# Shaping a minibinder against a thioesterase domain-containing protein

## The starting design

The starting design was a 69-residue, three-helix minibinder with no settled position on its target, a thioesterase domain-containing protein from Streptosporangiales. All structures and binding changes described here were computed, and none was measured at the bench.

Target sequence: MTDQHMADQHMADQETPERQTPDRHMTDAPAVGDPAAGRPEIKRVRQPEMPSGTVRIVDLPESDREFVRSALRRDTPLHDLLGLEIVEMGDDYAVLSMPVRPEAFNSTGNLHGGAIATLIDVAAGTAAARGSGFEPGRQSLVTADLHVRYLGRPHGDTVFARADLLKAGRQLIVVECRVTDVEERVIASADFSMMIVPLRKPLRPVASAKDTDPDL

Starting binder sequence: DDDEDEEEVSKLRKLVKRAMKQGDGVREVVFRLLDLAEKAKGKKSSKSKSRVARELDQIMNELRAFIRR

Folding the sequences together gives this model.
Amino acid sequence: MTDQHMADQHMADQETPERQTPDRHMTDAPAVGDPAAGRPEIKRVRQPEMPSGTVRIVDLPESDREFVRSALRRDTPLHDLLGLEIVEMGDDYAVLSMPVRPEAFNSTGNLHGGAIATLIDVAAGTAAARGSGFEPGRQSLVTADLHVRYLGRPHGDTVFARADLLKAGRQLIVVECRVTDVEERVIASADFSMMIVPLRKPLRPVASAKDTDPDL
Amino acid sequence: DDDEDEEEVSKLRKLVKRAMKQGDGVREVVFRLLDLAEKAKGKKSSKSKSRVARELDQIMNELRAFIRR
């Protein structure tokens, strides 16, 4: 029986509707679950004055917004398949979105736990890359652990992951993440750690000119 | 301070060239570019600001071309 929770953490194709947790969020929604008093939450409707160095993607000119979207999806077909987009980033947080659509579904037509985990991983990695001192091209950020709690089904056509940087040490980076739907219901929460390590060689050669120039 | 800004831009250019050569870390250098551009807006010095802004624009154009490939 507990076996399903290993699969349930990913919400793979096991389609285990028996989630004692599915409705817990809704029934017990104490202020702590979805309060405006909490951290800068998924509401995104509030745009306080930004600290120096904070970038709100929605405030950028369209060409810059497209630039950021392209950089997120370059050479990462999984991000493009899931339709991941950066909504906002600051010095110590990031918000990404993912459409609720068939590319992200498991075999029963529900959001795949792996898709949710991917959204979380990218959001947390974005916050970590933003707030850490790692040197791109000389060092790598590698995920050390990711623990996801799947807390409910989304309403609406989009989910949002807000990742908050909790610690940016010289080598250890800790991030907390929540995923909400368009009604600000929490559908997942996660803890995430990364390490800054010496640059890792890719499993296959770095992309050639052919990968970036298909000669239309 | 203007010297510090130019030094940061020089460091960024090195990071950008390395990331483009390796095809890795491009997203992260984009974030750092945007951060430096935002900080440069806050300082608004007339002369050295123009030089830093031109270099940041050049780096951005290089990254845009690379990403589009």

Each step mutated the current lead, the best design up to that point. Mutated residues always belong to the binder.

## The three binder helices

The first step combined Leu15 to Asn, Gln22 to Trp and Leu63 to Val, and the variant was predicted to bind more weakly than the starting design. The first two sites lay in helix 1 and the third in helix 3. Neither design docked reliably, so contacts could not explain the difference.

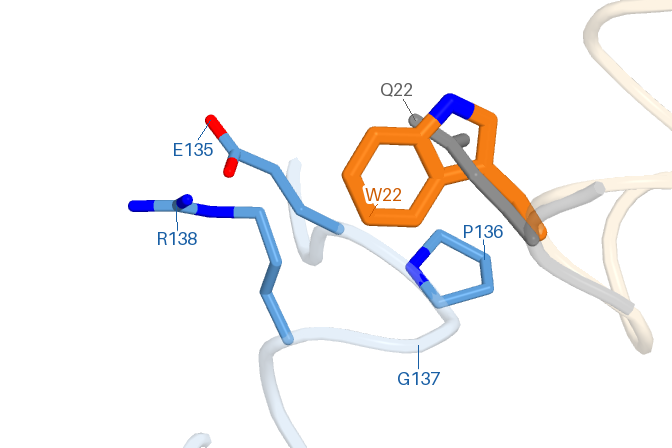
Gln22 to Trp near target Glu135 to Arg138, with the old binder laid onto the new pose, the old side chain gray, the new one orange and target residues blue. Only one of the repeated predictions is pictured each time, with dashes for its possible hydrogen bonds; only those that persist from model to model count as bonds in the text.

A variant carrying Lys17 to Arg, Phe31 to Leu and Glu38 to Gln was built next, and it was the stronger predicted binder. A defined pose emerged. In helix 2, Leu31 rested on the target's strand residues Ile86 and Met89, a natural setting for an aliphatic side chain, and Gln38 lay against target Val55. Arg17, in helix 1, made no consistent contact. No single mutation could be credited, and all three entered the current lead.

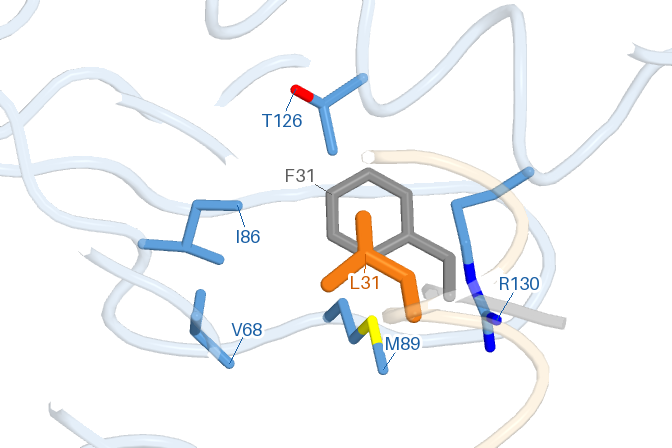
Phe31 to Leu beside target Val68, Ile86 and Met89.

With Leu34 to Glu and Arg64 to Lys, there was reason to expect much weaker binding. Leu34, in helix 2, had grazed the target's Ile57, Leu60, Asp64 and Val68. Arg64, in helix 3, had formed a salt bridge with target Asp64, hydrogen-bonded to the Ser63 backbone and leaned on Phe67. The variant had no reliable pose, perhaps because glutamate faced a greasy, partly acidic patch, or because lysine could not reproduce arginine's contacts.

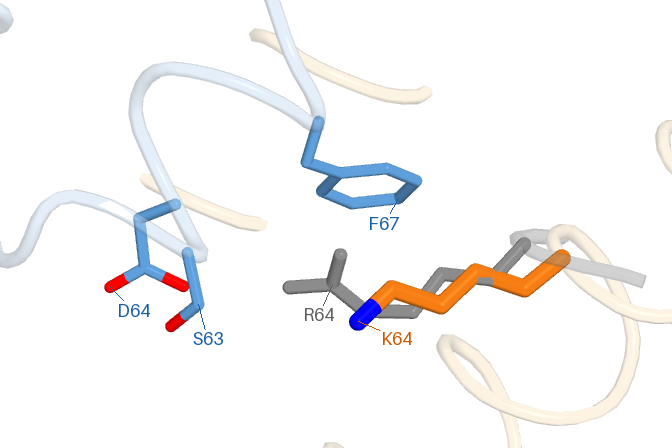
Arg64 to Lys near target Ser63, Asp64 and Phe67, with the variant laid onto the earlier pose.

According to the model, Arg27 to Trp with Leu31 to Phe weakened the interface. Docking again became uncertain. Arg27, in helix 2, had touched target Leu72 and paired with Asp75, a charge interaction unavailable to tryptophan. Restoring phenylalanine may also have crowded the target's Ile86 and Met89.

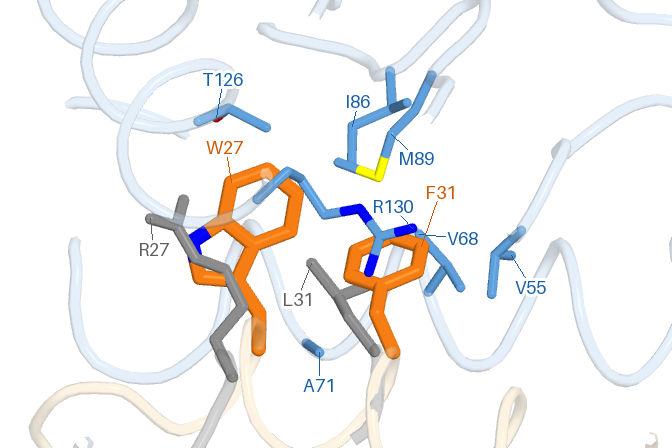
Arg27 to Trp and Leu31 to Phe near target Ala71, Ile86 and Met89.

## The flanks of helix 2

The predicted call for Asp24 to Asn with Arg64 to Tyr was a loss of binding. Asp24, in the loop before helix 2, had rested on target Leu199. Its replacement was similar in shape, whereas tyrosine at 64 gave up the charge that paired with target Asp64. That seemed the likelier cause, although no dependable pose remained to examine.

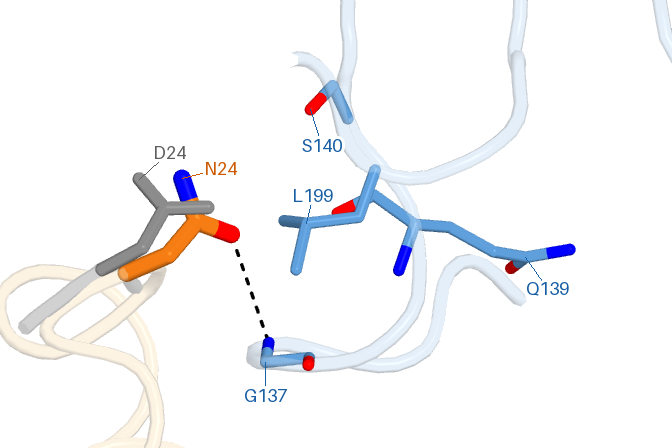
Asp24 to Asn near target Gly137, Gln139 and Leu199.

Set against the current lead, the variant with Arg18 to Asp and Leu63 to Ile was predicted to bind far more weakly. Arg18, in helix 1, had lain on the target's Gly137 and Arg138, close to a like charge, while Leu63 had packed against target Phe67. Isoleucine branches nearer the backbone and may have fitted poorly, but the pose dissolved and the two effects could not be separated.

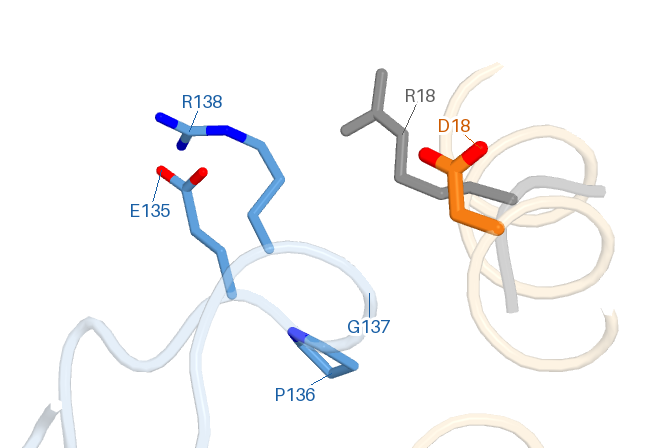
Arg18 to Asp beside the target loop from Glu135 to Arg138.

Leu63 to Gly was then introduced alone, giving a much weaker predicted binder. Glycine left no side chain to cover target Phe67 and also tends to destabilize helices. Either could explain why docking became unreliable.

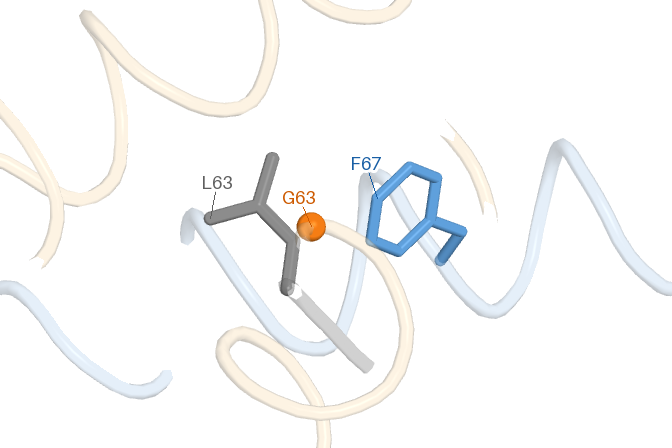
Leu63 to Gly beside target Phe67, with the variant laid onto the earlier pose.

Arg32 to His, Leu34 to Phe and Arg64 to Glu together gave reason to expect far weaker binding. The pose was no longer defined. Arg32, in helix 2, had hydrogen-bonded to the backbone of target Phe134 and touched Pro136, which the shorter histidine might not reach. Phenylalanine enlarged a light contact at 34, and glutamate at 64 plausibly turned attraction to target Asp64 into repulsion.

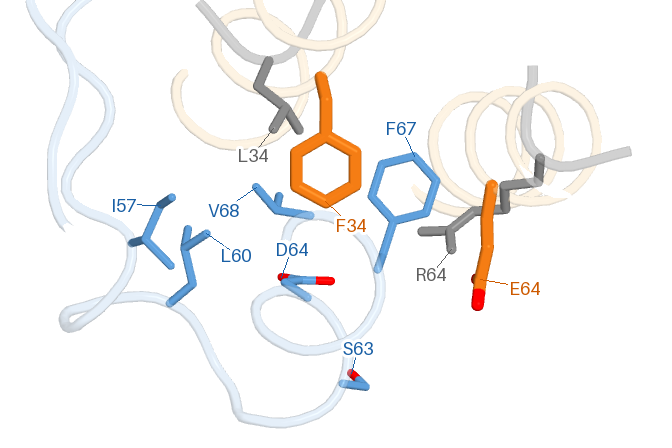
Leu34 to Phe and Arg64 to Glu near target Leu60, Asp64 and Phe67.

## Helix 2 and the ends of the interface

The model indicated that Glu28 to Tyr strengthened the interface. Both side chains at this helix 2 position touched the target's Ala129, Phe134 and Pro136, although the pose shifted. An aromatic ring probably suited these nonpolar partners better than a carboxylate did. Tyr28 was carried forward.

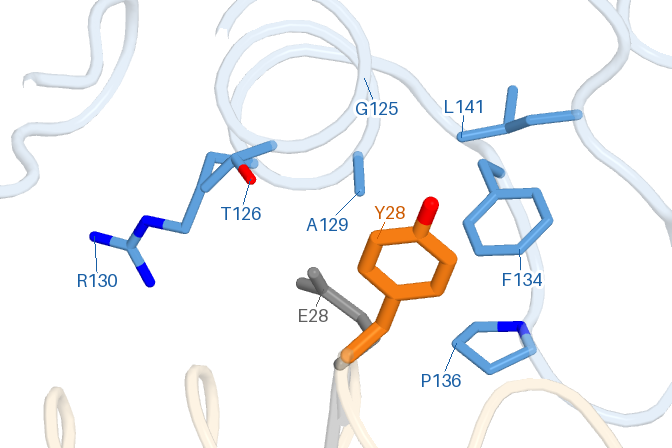
Glu28 to Tyr among target Ala129, Phe134 and Pro136.

For Leu31 to Val, Leu34 to Phe and Asp35 to Leu, all in helix 2, the computed verdict was a loss. Val31 kept target Met89 but no longer reached Ile86. Phe34 settled on the target's Leu60, Asp64 and Phe67. Leu35 touched target Thr54, Val55 and Arg130, but forfeited aspartate's salt bridge to that arginine. The added packing apparently did not make up for what was lost.

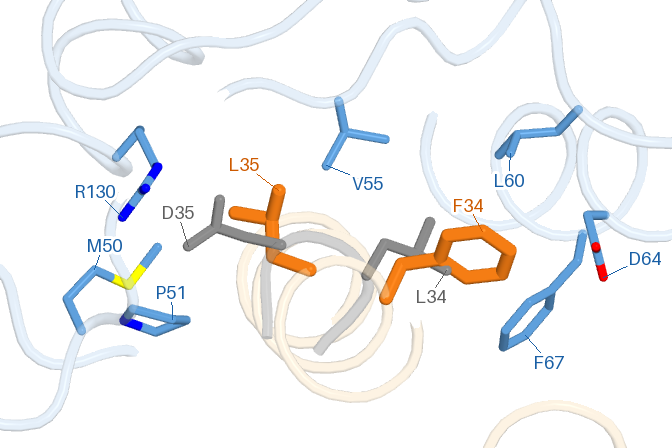
Asp35 to Leu and Leu34 to Phe near target Val55, Leu60, Phe67 and Arg130.

Compared with the current lead, the Phe66 to Leu variant bound more weakly in the prediction. Phe66, in helix 3, had lain against target Arg74, which leucine only brushed. The pose shifted, bringing the binder's Val26 and Arg27 to the target's Arg74 and Asp75, while helix 1 lost contacts with target Glu135 and Gly137. A flat ring may have been the better partner for arginine.

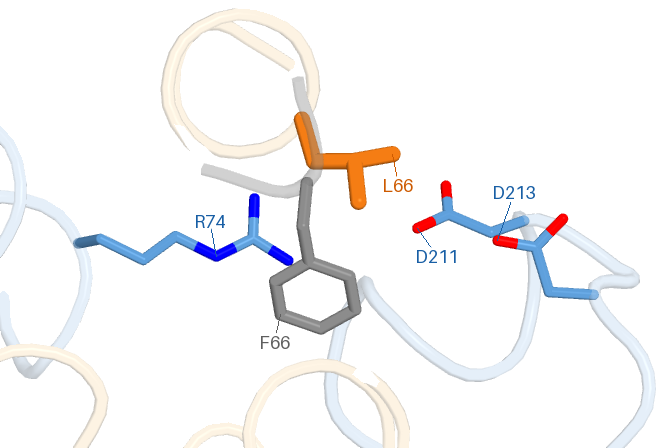
Phe66 to Leu near target Arg74.

Built from the same lead, the variant with Arg18 to Asp and Leu34 to Tyr was the stronger predicted binder. Asp18 gave up a salt bridge with target Glu135 but replaced the like-charge approach to Arg138 with a new salt bridge. Where leucine had made glancing contact, Tyr34 packed against the target's Leu60, Asp64, Phe67 and Val68 and hydrogen-bonded to Asp64. Both were kept, with their separate contributions unknown. The result also suggested that Ile63 had been the liability when Asp18 first appeared, although the lead had since changed.

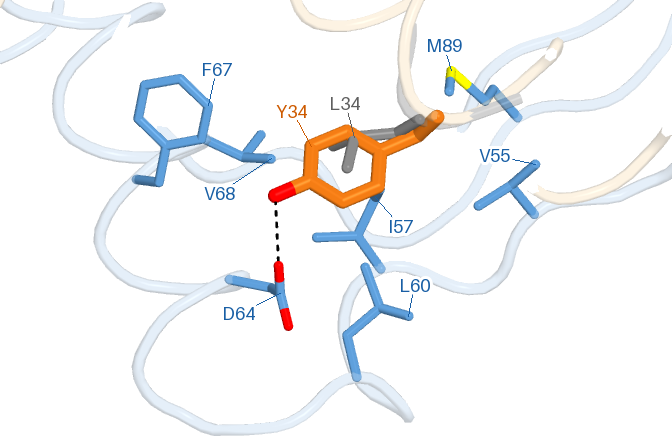
Leu34 to Tyr among target Leu60, Asp64, Phe67 and Val68.

Phe66 to Tyr was expected to make binding neither appreciably stronger nor weaker. Tyrosine lay against target Arg74, which phenylalanine now touched only lightly. Keeping a ring seemed sufficient, and Phe66 stayed.

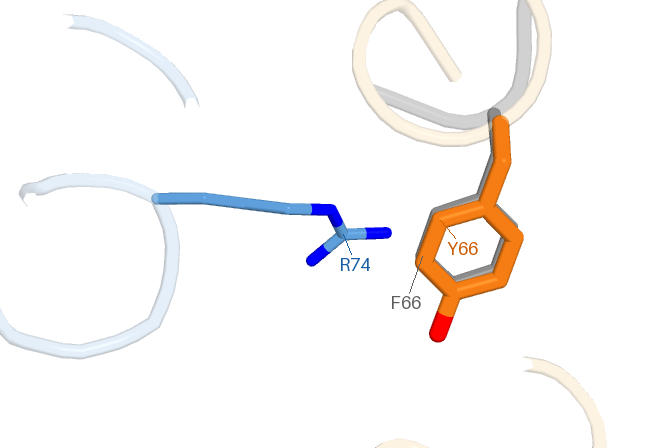
Phe66 to Tyr beside target Arg74.

## Around the target's Arg130 and Arg138

In the model, Tyr28 to Trp, Asp35 to Leu and Arg64 to Phe greatly weakened the interface. No trustworthy pose remained. The mutations removed the partners of the target's Arg130 and Asp64 from their salt bridges, and tryptophan may have been too bulky beside target Ala129, Phe134 and Pro136.

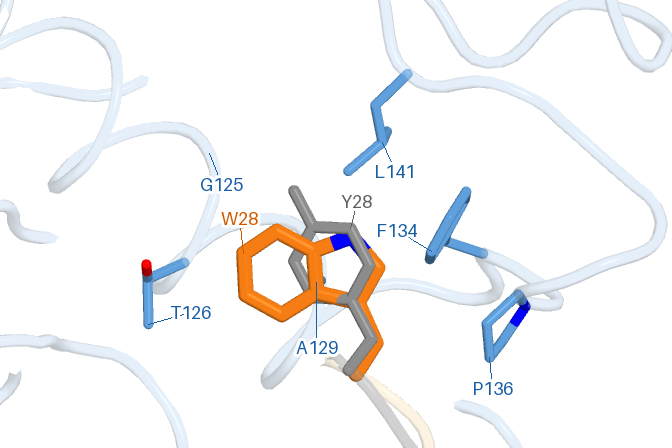
Tyr28 to Trp near target Ala129, Phe134 and Pro136.

The predicted call for Asp35 to Gln was a gain. Glutamine exchanged the salt bridge with target Arg130 for hydrogen bonds to Arg130, Asp91 and the backbone of Gly53. A neutral amide both donates and accepts, so it could plausibly serve these oppositely charged neighbours as neither aspartate nor leucine could. Gln35 joined the current lead, even though the binder's Arg32 now lay close to the like charge of target Arg130.

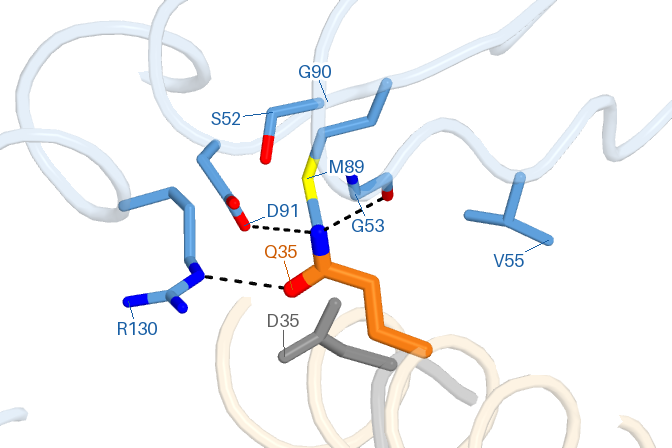
Asp35 to Gln among target Gly53, Asp91 and Arg130.

Relative to that lead, the variant with Ala19 to Val and Arg32 to Phe was predicted to bind much more weakly. Ala19, in helix 1, had just reached target Gly137, and Arg32 had packed against target Arg130. Removing the like charge might have been expected to help, yet the pose became uncertain. Crowding by valine or the ring was possible, but the contacts did not settle the cause.

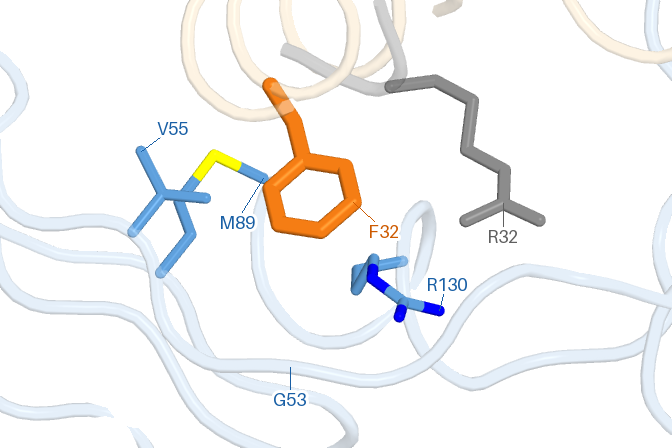
Arg32 to Phe near target Val55, Met89 and Arg130.

The Lys14 to Glu variant, made from the same lead, was about equal to it in predicted binding. Lys14, in helix 1, had scarcely met target Arg138, whereas glutamate formed a salt bridge with it. However, the binder's Lys11 came near that same positive charge, and its Gln38 lost a hydrogen bond to the backbone of target Thr54. These effects may have cancelled, and Lys14 was retained.

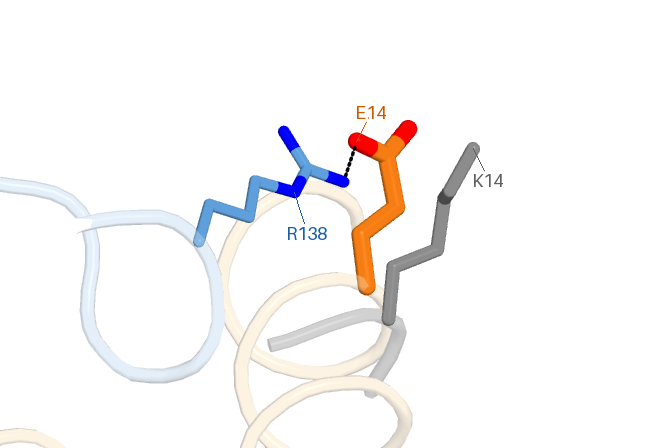
Lys14 to Glu beside target Arg138.

## What the target asked of a binder

The best design carried Lys17 to Arg, Arg18 to Asp, Glu28 to Tyr, Phe31 to Leu, Leu34 to Tyr, Asp35 to Gln and Glu38 to Gln. It was predicted to bind far better than the starting design, with a confidently modelled interface.

Final binder sequence: DDDEDEEEVSKLRKLVRDAMKQGDGVRYVVLRLYQLAQKAKGKKSSKSKSRVARELDQIMNELRAFIRR

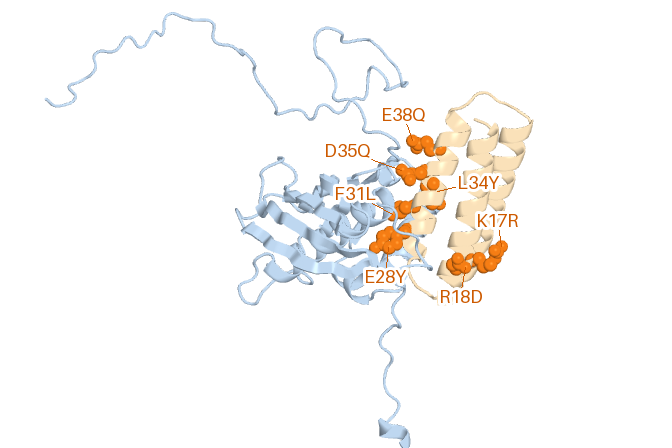
The whole final complex, with the target pale blue, the binder pale orange and side chains that differ from the start as orange spheres.

The predictions favored an interface centred on helix 2, with nonpolar surface matched by nonpolar side chains: Tyr28 on the target's Ala129, Phe134 and Pro136, and Leu31 on its Ile57, Ile86 and Met89. Mixed surfaces favored side chains that could also hydrogen-bond, namely Tyr34 beside target Asp64, Gln35 between target Asp91 and Arg130, and Gln38 at target Thr54 and Val55. Of these, only Tyr28 and Gln35 were tested singly.

On the flanks, the favored design covered target Phe67 with Met60, Leu63, Arg64 and Ile67, kept an aromatic residue at 66 near target Arg74, and paired Asp18 with target Arg138. The predictions argued against stripping the side chain from position 63 or replacing the ring at 66 with leucine. Less directly, since the evidence came from combined mutations, they discouraged replacing the binder's arginines at 27, 32 and 64, placing an acid at 34, or making position 35 hydrophobic.